The starting design is a 78-residue minibinder directed at a mobilization protein from Bacillota. All structures and binding effects described here are computed predictions, and none has been measured.

Target sequence: MNVKSDEERKSKVLKVRLNDSEFAKLKKYTEESGLRSMSEYIFNSILATPIIELTDEELAPDKARFKEIADRINSIAIQVNQTGNIYPEDMQEIRQGVEEISARLAEYQEKLESLAVTPQTFKAIVDKAHEDVRK

Starting binder sequence: MSRRSPYKPSREELELALKALLIGAAMETGEAETAEEIEALFDDPIAYVNGDPRPYERASPEYKEAIETILRLIEAAD

Modelled complex:
């Protein structure tokens, strides 16, 4: 009778606190993935999570522009603190700046969502990761 | 000769200004390095400044003063 090696035995336990909503999502995703357990789902998500690295170069123009907008709003806020007044032109500049930031973040969020792993695609990613490990 | 009239921003407009300042401060301190972290600041800036950590606490004095000024104006608009 062969004894399992220590490498095959799962002897370590991690505790993670989840609220009811988080637990329900984990259970639902595990069931939809076709994997046997939540522990298996968690471990394979580490192996199969696509590493989408948005480099500093992809964000660098937006960061510089966001900094410019924030600096201008900072100057307006200091003026308001000193004078007690804000003018419509100043508020228009603030609104336009925030709208530009919001639009840029929405575009970025759409890109991330197009790359997001869904429960339906998770099994395919896990299967591919297992194939790559086997090579 | 007409002069610009003072403008009293709404709470929503002041929250817009707060969002931009928090993004600037968080980028200065390195607390918002990902788009997800920046998006969180953008969704609910009042909840974020009341949480822990606060990105503006380590920002330059100029950013801290501006953020605190906007927060005072928000309180006064209530």
């Amino acid at each position: 009778m062969n004894v399992k090696s220590d490498e095959e035995r799962k002897s370590k336990v991690l505790k993670v606190r989840l609220n009811d909503s988080e637990f329900a999502k984990l259970k639902k995703y595990t069931e939809e993935s076709g994997l046997r357990s939540m522990s298996e789902y968690i471990f394979n998500s580490i192996l199969a999570t696509p590493i989408i690295e948005l480099t500093d170069e992809e964000l660098a123009p937006d960061k510089a522009r966001f900094k410019e907008i924030a600096d201008r709003i900072n100057s307006i806020a200091i003026q308001v603190n000193q004078t007690g007044n804000i003018y419509p032109e100043d508020m228009q500049e603030i609104r336009q700046g925030v709208e530009e930031i919001s639009a840029r973040l929405a575009e970025y969020q759409e890109k991330l969502e197009s790359l997001a792993v869904t429960p339906q695609t998770f099994k395919a990613i896990v299967d591919k990761a297992h194939e790559d490990v086997r090579k | 000769m007409s002069r610009r009239s003072p403008y009293k921003p709404s709470r929503e407009e002041l929250e817009l200004a707060l969002k931009a300042l928090l993004i600037g401060a968080a980028m200065e301190t390195g607390e918002a390095e990902t788009a997800e972290e920046i998006e969180a600041l953008f969704d609910d800036p009042i909840a974020y400044v009341n949480g822990d950590p606060r990105p503006y606490e380590r920002a330059s004095p100029e950013y801290k003063e501006a953020i605190e000024t906007i927060l005072r104006l928000i309180e006064a608009a209530d």

The binder lies across a largely helical surface. Its N-terminal loop follows a target loop, where binder Tyr7 forms a backbone hydrogen bond with target Ile86. Binder helices 1 and 2 cover a hydrophobic face that includes target Phe66, Ile73, Val98 and Leu105, while helix 5 meets a more polar stretch bearing target Asp71, Asn74 and Asn81. Each new design is made from, and compared with, the best one so far, called the parent.

## Design 1: Glu39Asp

The Glu39Asp form of the binder is predicted to grip the target about as tightly as the parent. Glu39, in helix 2, has no persistent contact with the target, and the shorter aspartate only grazes target Gln109. The change preserves the charge at a peripheral position, which probably explains its lack of effect. It is not kept.

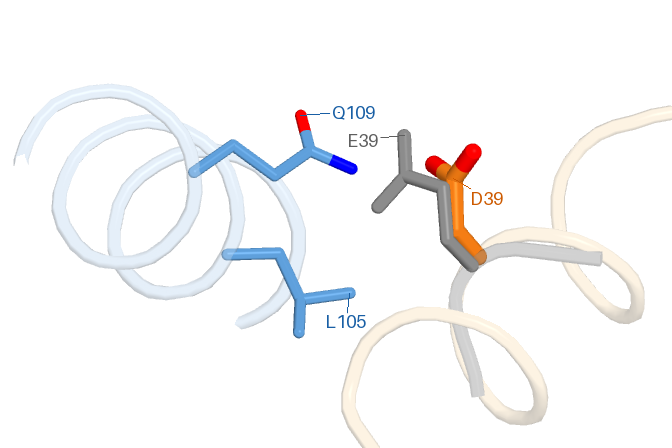
Glu39Asp near target Leu105 and Gln109, with the old side chain in gray, the new one in orange and target residues in blue. In every panel, a dashed line is a polar contact in that particular model; the text goes by what most predictions agree on, which may be fewer bonds.

## Design 2: Tyr63Arg

If the binder is changed by Tyr63Arg, it is expected to bind the target far more strongly. Tyr63, in helix 5, rests against target Ala70 and hydrogen-bonds to Asp71. Arginine keeps the packing, forms a salt bridge with target Asp71, and hydrogen-bonds to Asn74 and the Ala70 backbone. This polar network appears to outweigh the nearby positive charge of target Lys67. Binder Glu33 also gains a backbone hydrogen bond with target Lys63. This design becomes the parent.

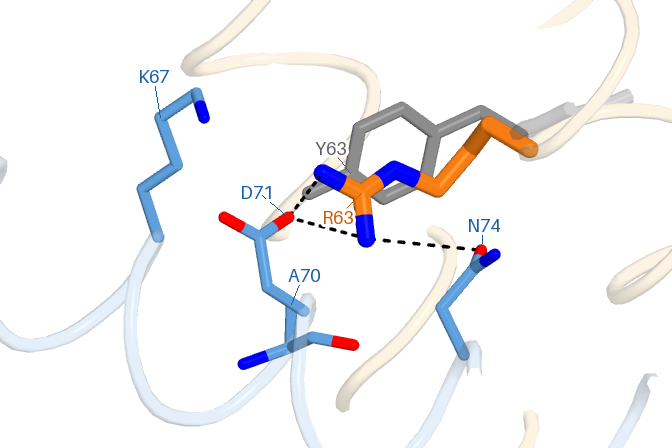
Tyr63Arg beside target Lys67, Ala70, Asp71 and Asn74.

## Design 3: Arg63Thr

With Arg63Thr in place, predicted binding is weaker than for the parent. Threonine makes only glancing contact with target Asn74, and arginine's salt bridge, hydrogen bonds and packing disappear. A short, neutral side chain presumably can neither reach across this site nor complement target Asp71. Arg63 stays.

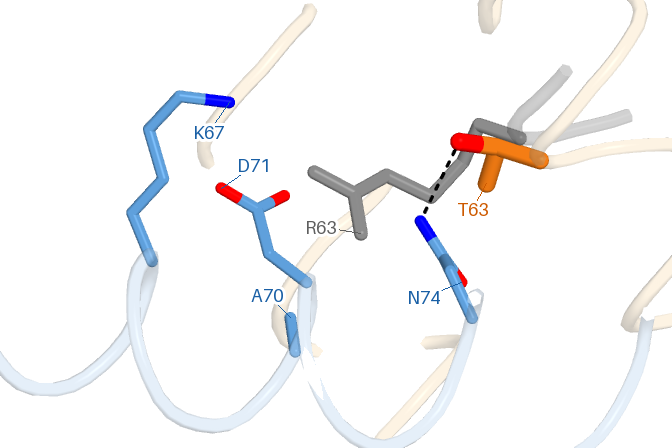
Arg63Thr with target Lys67, Ala70, Asp71 and Asn74.

## Design 4: Tyr7Asp

Tyr7Asp yields what is computed to be a far poorer binder than the parent. Besides pairing with the backbone of target Ile86, Tyr7 in the N-terminal loop nestles against target Ile86, Tyr87, Pro88 and Met91. The aspartate variant cannot be placed reliably on the target, so its contacts are unknown. A small, charged group is plausibly a poor substitute for a ring in these nonpolar surroundings, and Tyr7 is retained.

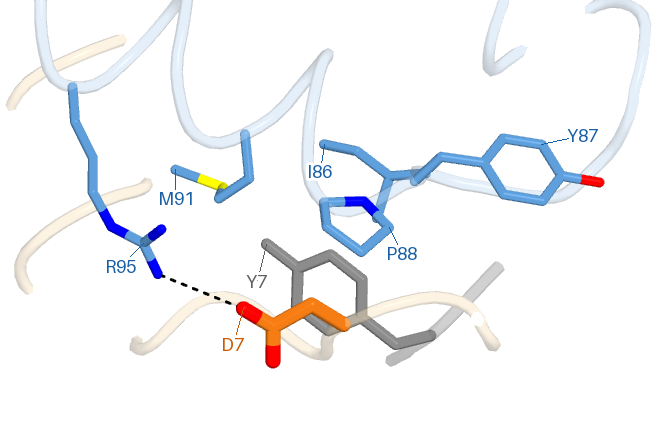
Tyr7Asp with target Ile86, Tyr87, Pro88, Met91 and Arg95.

## Design 5: Ala35Leu

With Ala35Leu, modelled binding comes out weaker than for the parent. Ala35, in helix 2, touches target Tyr108, and leucine additionally reaches Leu59 and Leu112. However, binder Ile23 loses target Ile101, binder Ile38 loses target Phe66, and binder Arg63 loses its hydrogen bond to the target Ala70 backbone. The added bulk may shift the binder, gaining local contact at the expense of the wider fit. The change is dropped.

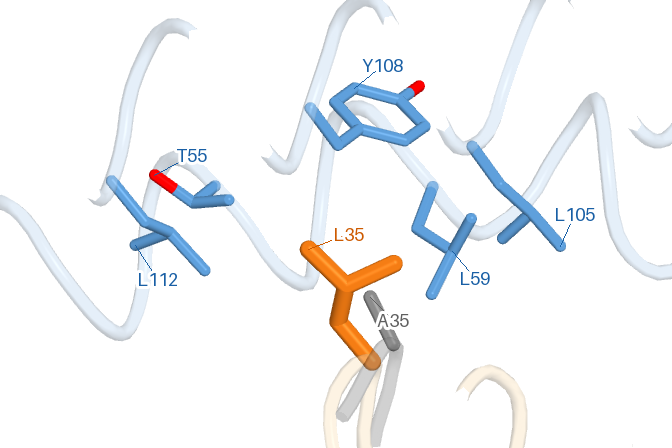
Ala35Leu among target Thr55, Leu59, Leu105, Tyr108 and Leu112.

## Design 6: Met27Ile and Tyr56Ala

The form carrying Met27Ile and Tyr56Ala is predicted to grip the target more tightly. In the parent, Met27 of helix 1 lies against target Lys63, whereas isoleucine meets both Lys63 and Phe66. Position 56, in helix 4, has no lasting target contact as either residue. Binder Glu39 also settles against target Leu105. A branched hydrophobic side chain may suit the aromatic ring of target Phe66, but neither change is tested alone, so neither can take the credit. Both are carried forward.

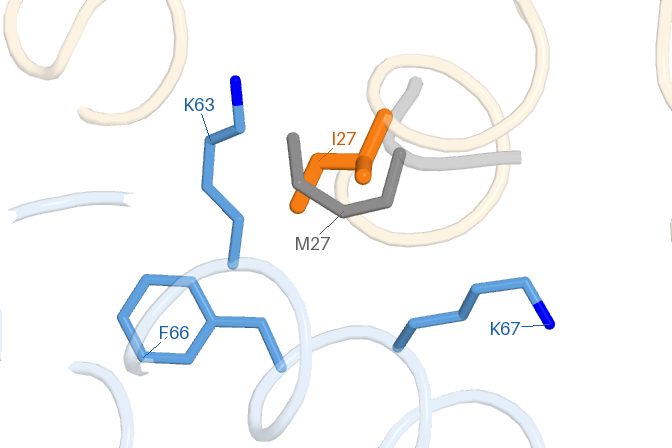
Met27Ile beside target Lys63, Phe66 and Lys67.

## Design 7: Pro53Leu

If the binder receives Pro53Leu, it is expected to bind less strongly. Neither residue at this helix 4 position engages the target steadily, and a new contact between binder Pro9 and target Met91 does not explain the decline. Proline's rigidity may help shape the binder itself. The parent stands.

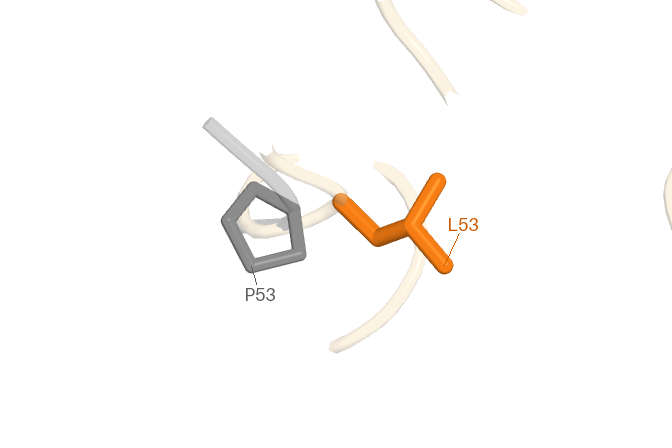
Pro53Leu, with no target residue close enough to be drawn.

## Design 8: Glu36Ala

With Glu36Ala in place, computed binding is about the same as for the parent. Position 36, in helix 2, holds no stable contact before or after, so its charge seems dispensable. Other contacts shift in both directions: for example, binder Leu16 gains target Met91, while binder Tyr7 loses target Tyr87 and Met91. The change is not adopted.

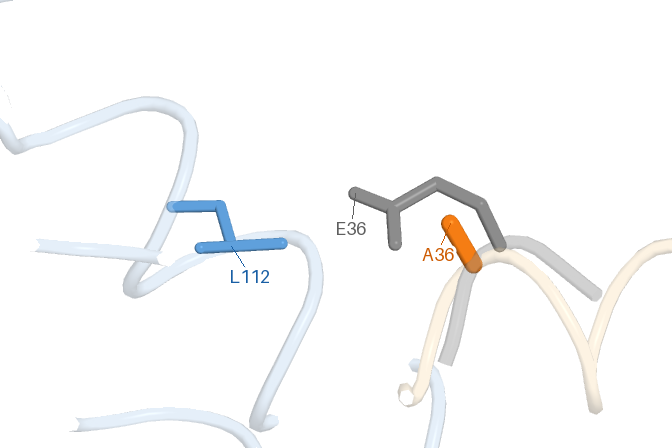
Glu36Ala near target Leu112.

## Design 9: Arg63Met

Arg63Met is predicted to make a far poorer binder than the parent. Methionine still lies against target Ala70, but cannot reproduce the salt bridge to Asp71 or arginine's hydrogen bonds. Binder Glu62 also loses its backbone hydrogen bond with target Asn74. Length and packing alone appear insufficient at this polar site, and Arg63 is retained.

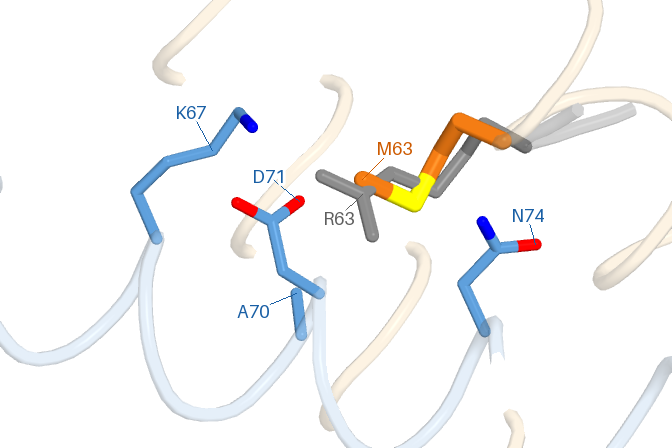
Arg63Met facing target Lys67, Ala70, Asp71 and Asn74.

## Design 10: Glu65Arg

With Glu65Arg, modelled binding comes out about equal to the parent's. Glu65, in helix 5, leans on target Ile78 and hydrogen-bonds to Asn81, whereas arginine merely brushes Asn81. Tolerance of both the lost contacts and the reversed charge suggests that this side chain contributes little. The parent is unchanged.

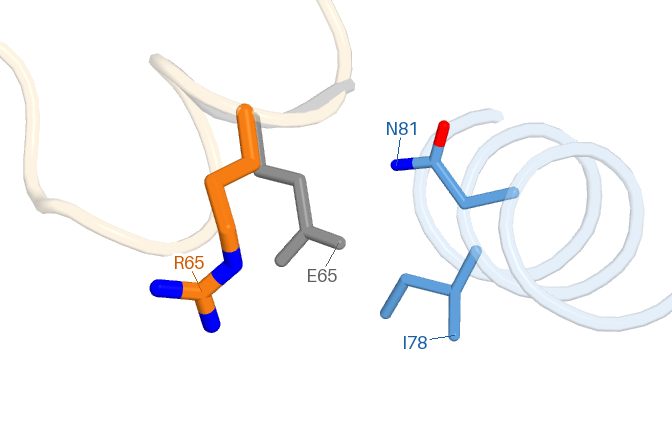
Glu65Arg beside target Ile78 and Asn81.

## Design 11: Leu16Phe

The Leu16Phe form is predicted to grip the target far less tightly. Both side chains at this helix 1 position contact target Val98, while binder Glu62 loses its backbone hydrogen bond with target Asn74. These contacts do little to explain so large a decline, though the bulky, rigid ring may fit poorly between the helices. Leu16 stays.

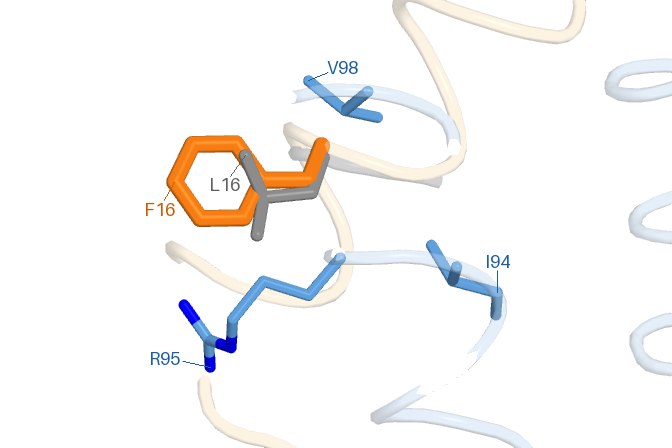
Leu16Phe with target Ile94, Arg95 and Val98.

## Design 12: Tyr7Glu and Leu16Ile

If Tyr7Glu and Leu16Ile are made together, the binder is expected to bind less strongly. Glu7 preserves the backbone pairing with target Ile86 but none of tyrosine's packing. Ile16 keeps target Val98 and adds Met91 and Arg95. Some contacts form elsewhere, but helix 5 loses hydrogen bonds with target Asn74 and Asn81. A cost from removing the ring would agree with design 4, although the effects of the two changes cannot be separated. Neither is kept.

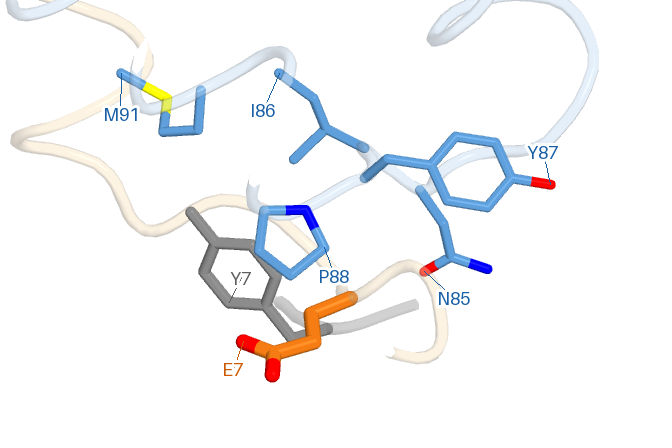
Tyr7Glu alongside target Asn85, Ile86, Tyr87, Pro88 and Met91.

## Design 13: Pro6Ile

With Pro6Ile in place, predicted binding is weaker than for the parent. Pro6, in the N-terminal loop, sits against target Asn85 and Tyr87, and isoleucine retains only Asn85. Proline often stacks well on aromatic rings and also restrains the backbone, and either property may matter here. The change is discarded.

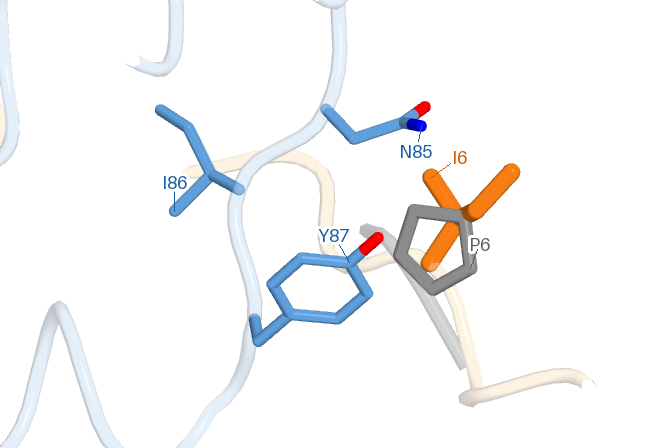
Pro6Ile near target Asn85, Ile86 and Tyr87.

## Design 14: Ile27Tyr and Phe42His

Ile27Tyr with Phe42His is computed to give a far poorer binder than the parent. Tyr27 keeps target Phe66 but loses Lys63. In helix 2, Phe42 spans target Val98, Ile101, Ser102 and Leu105, whereas histidine reaches only Ser102 and Leu105. Binder Glu33, Ile38 and Glu39 also lose contacts. The more polar histidine probably covers this hydrophobic patch less well, but the tyrosine may share the responsibility. Both changes are dropped.

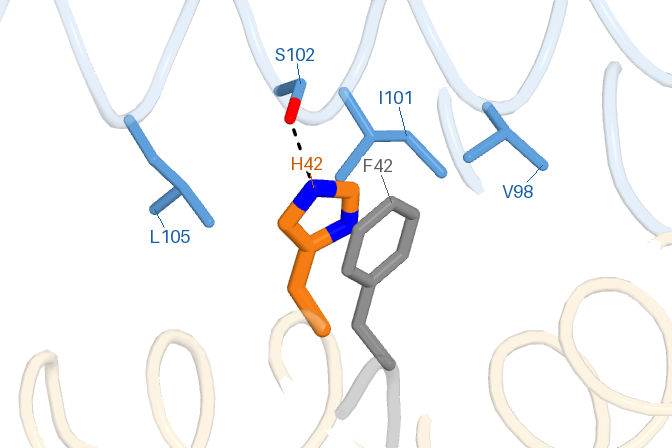
Phe42His with target Val98, Ile101, Ser102 and Leu105.

## Design 15: Arg63Tyr

With Arg63Tyr, modelled binding comes out far weaker than for the parent. The restored tyrosine lies against target Lys67 and Ala70 and hydrogen-bonds to Asp71, but the salt bridge and the hydrogen bonds to target Asn74 and the Ala70 backbone are gone. This mirrors design 2 and suggests that neutral hydrogen bonding cannot replace arginine's charged network. Arg63 stays.

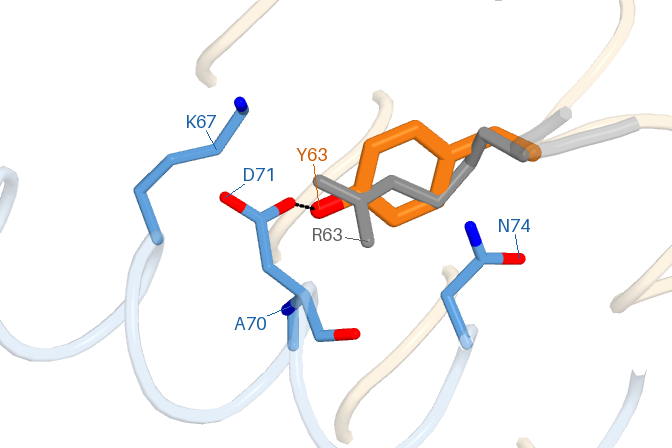
Arg63Tyr beside target Lys67, Ala70, Asp71 and Asn74.

## Design 16: Pro6Leu and Ala66Thr

The form carrying Pro6Leu and Ala66Thr is predicted to grip the target far less tightly. Leu6, like isoleucine before it, keeps target Asn85 and loses Tyr87. In helix 5, Ala66 rests on target Asn74, whereas threonine hydrogen-bonds to it and touches Ala77. Binder Glu33, Glu62 and Arg63 lose backbone-mediated hydrogen bonds with the target. Threonine may crowd its neighbours while leucine loosens the loop, but their separate effects are unknown. Neither is kept.

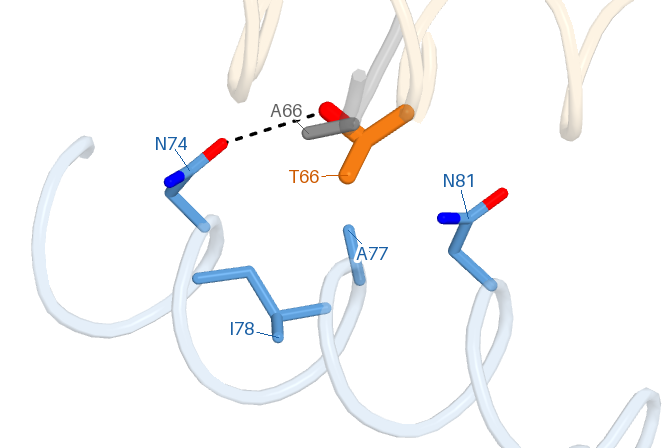
Ala66Thr among target Asn74, Ala77, Ile78 and Asn81.

## Design 17: Glu62Arg

If the binder is changed by Glu62Arg, it is expected to bind more strongly. This helix 5 position keeps its backbone hydrogen bond with target Asn74 but no longer touches Ile78. Elsewhere, binder Lys8 gains a backbone hydrogen bond with target Asn85 and binder Leu16 reaches target Met91, while binder Tyr7 loses some packing and Glu65 a hydrogen bond. These mixed shifts do not readily explain the gain, though a positive charge may be better suited to the vicinity of target Asp71. This design becomes the parent.

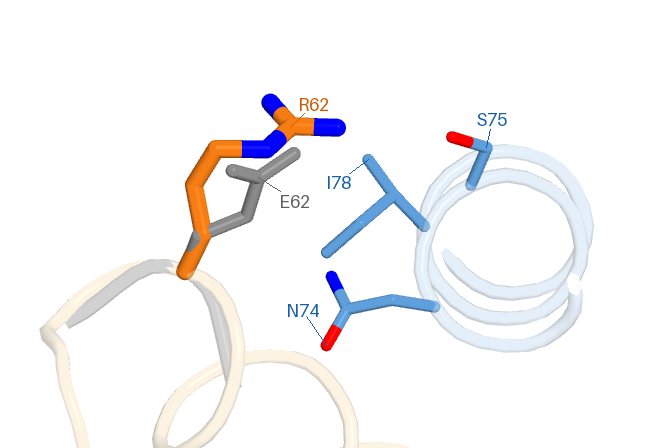
Glu62Arg near target Asn74, Ser75 and Ile78.

## Design 18: Tyr7Asp and Arg62Glu

With Tyr7Asp and Arg62Glu in place, computed binding is far weaker than for the parent. Asp7 only skims target Asn85, giving up tyrosine's backbone pairing with Ile86 and its packing against Ile86 and Pro88. Binder Lys8 loses its bond with target Asn85, while Glu62 keeps the backbone bond with target Asn74. Designs 4 and 17 suggest that both changes are unfavorable, and neither is adopted.

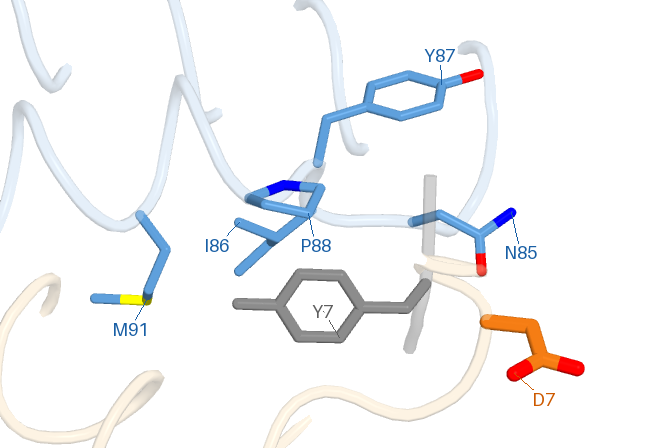
Tyr7Asp with target Asn85, Ile86, Tyr87, Pro88 and Met91.

## The resulting binder and the target's preferences

Design 17 is the best overall. It carries Met27Ile, Tyr56Ala, Glu62Arg and Tyr63Arg, and is predicted to bind far more strongly than the starting design, with a confidently modelled interface.

Final binder sequence: MSRRSPYKPSREELELALKALLIGAAIETGEAETAEEIEALFDDPIAYVNGDPRPAERASPRRKEAIETILRLIEAAD

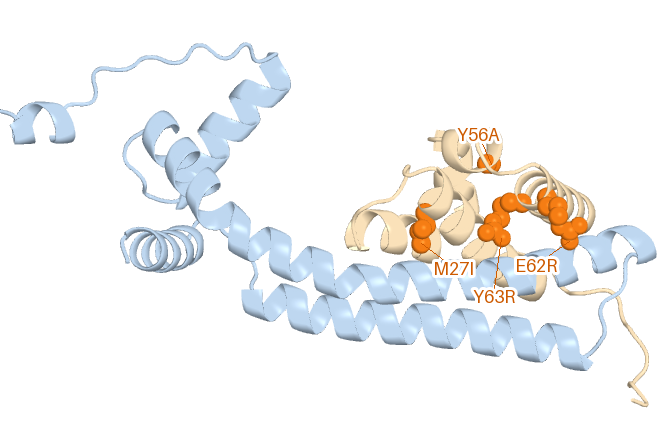
The whole final complex, with the target in pale blue, the binder in pale orange and side chains that differ from the start as orange spheres.

At the polar site formed by target Ala70, Asp71 and Asn74, the predictions favor arginine at binder position 63, apparently because it combines reach, positive charge and hydrogen-bond donors. Threonine, methionine and tyrosine all fall short. Arginine is also preferred to glutamate at binder position 62, for less certain reasons. Along the target loop from Asn85 to Tyr87, the predictions favor proline at binder position 6 and the aromatic tyrosine at 7, and every design with an acidic residue at 7 fares worse.

On the hydrophobic face, the predictions favor fit over bulk: leucine rather than phenylalanine at binder position 16, and alanine rather than leucine at 35. Binder Ile27 against target Phe66 and binder Phe42 over target Val98 and Ile101 also belong to the preferred arrangement, although the evidence comes from paired changes. The substitutions tried at binder positions 36, 39 and 65 make little difference, whereas Pro53 appears worth preserving despite lying away from the target. The changes to avoid, on these predictions, are those that strip the arginine network, remove packing against the target loop, or enlarge binder positions 16 and 35.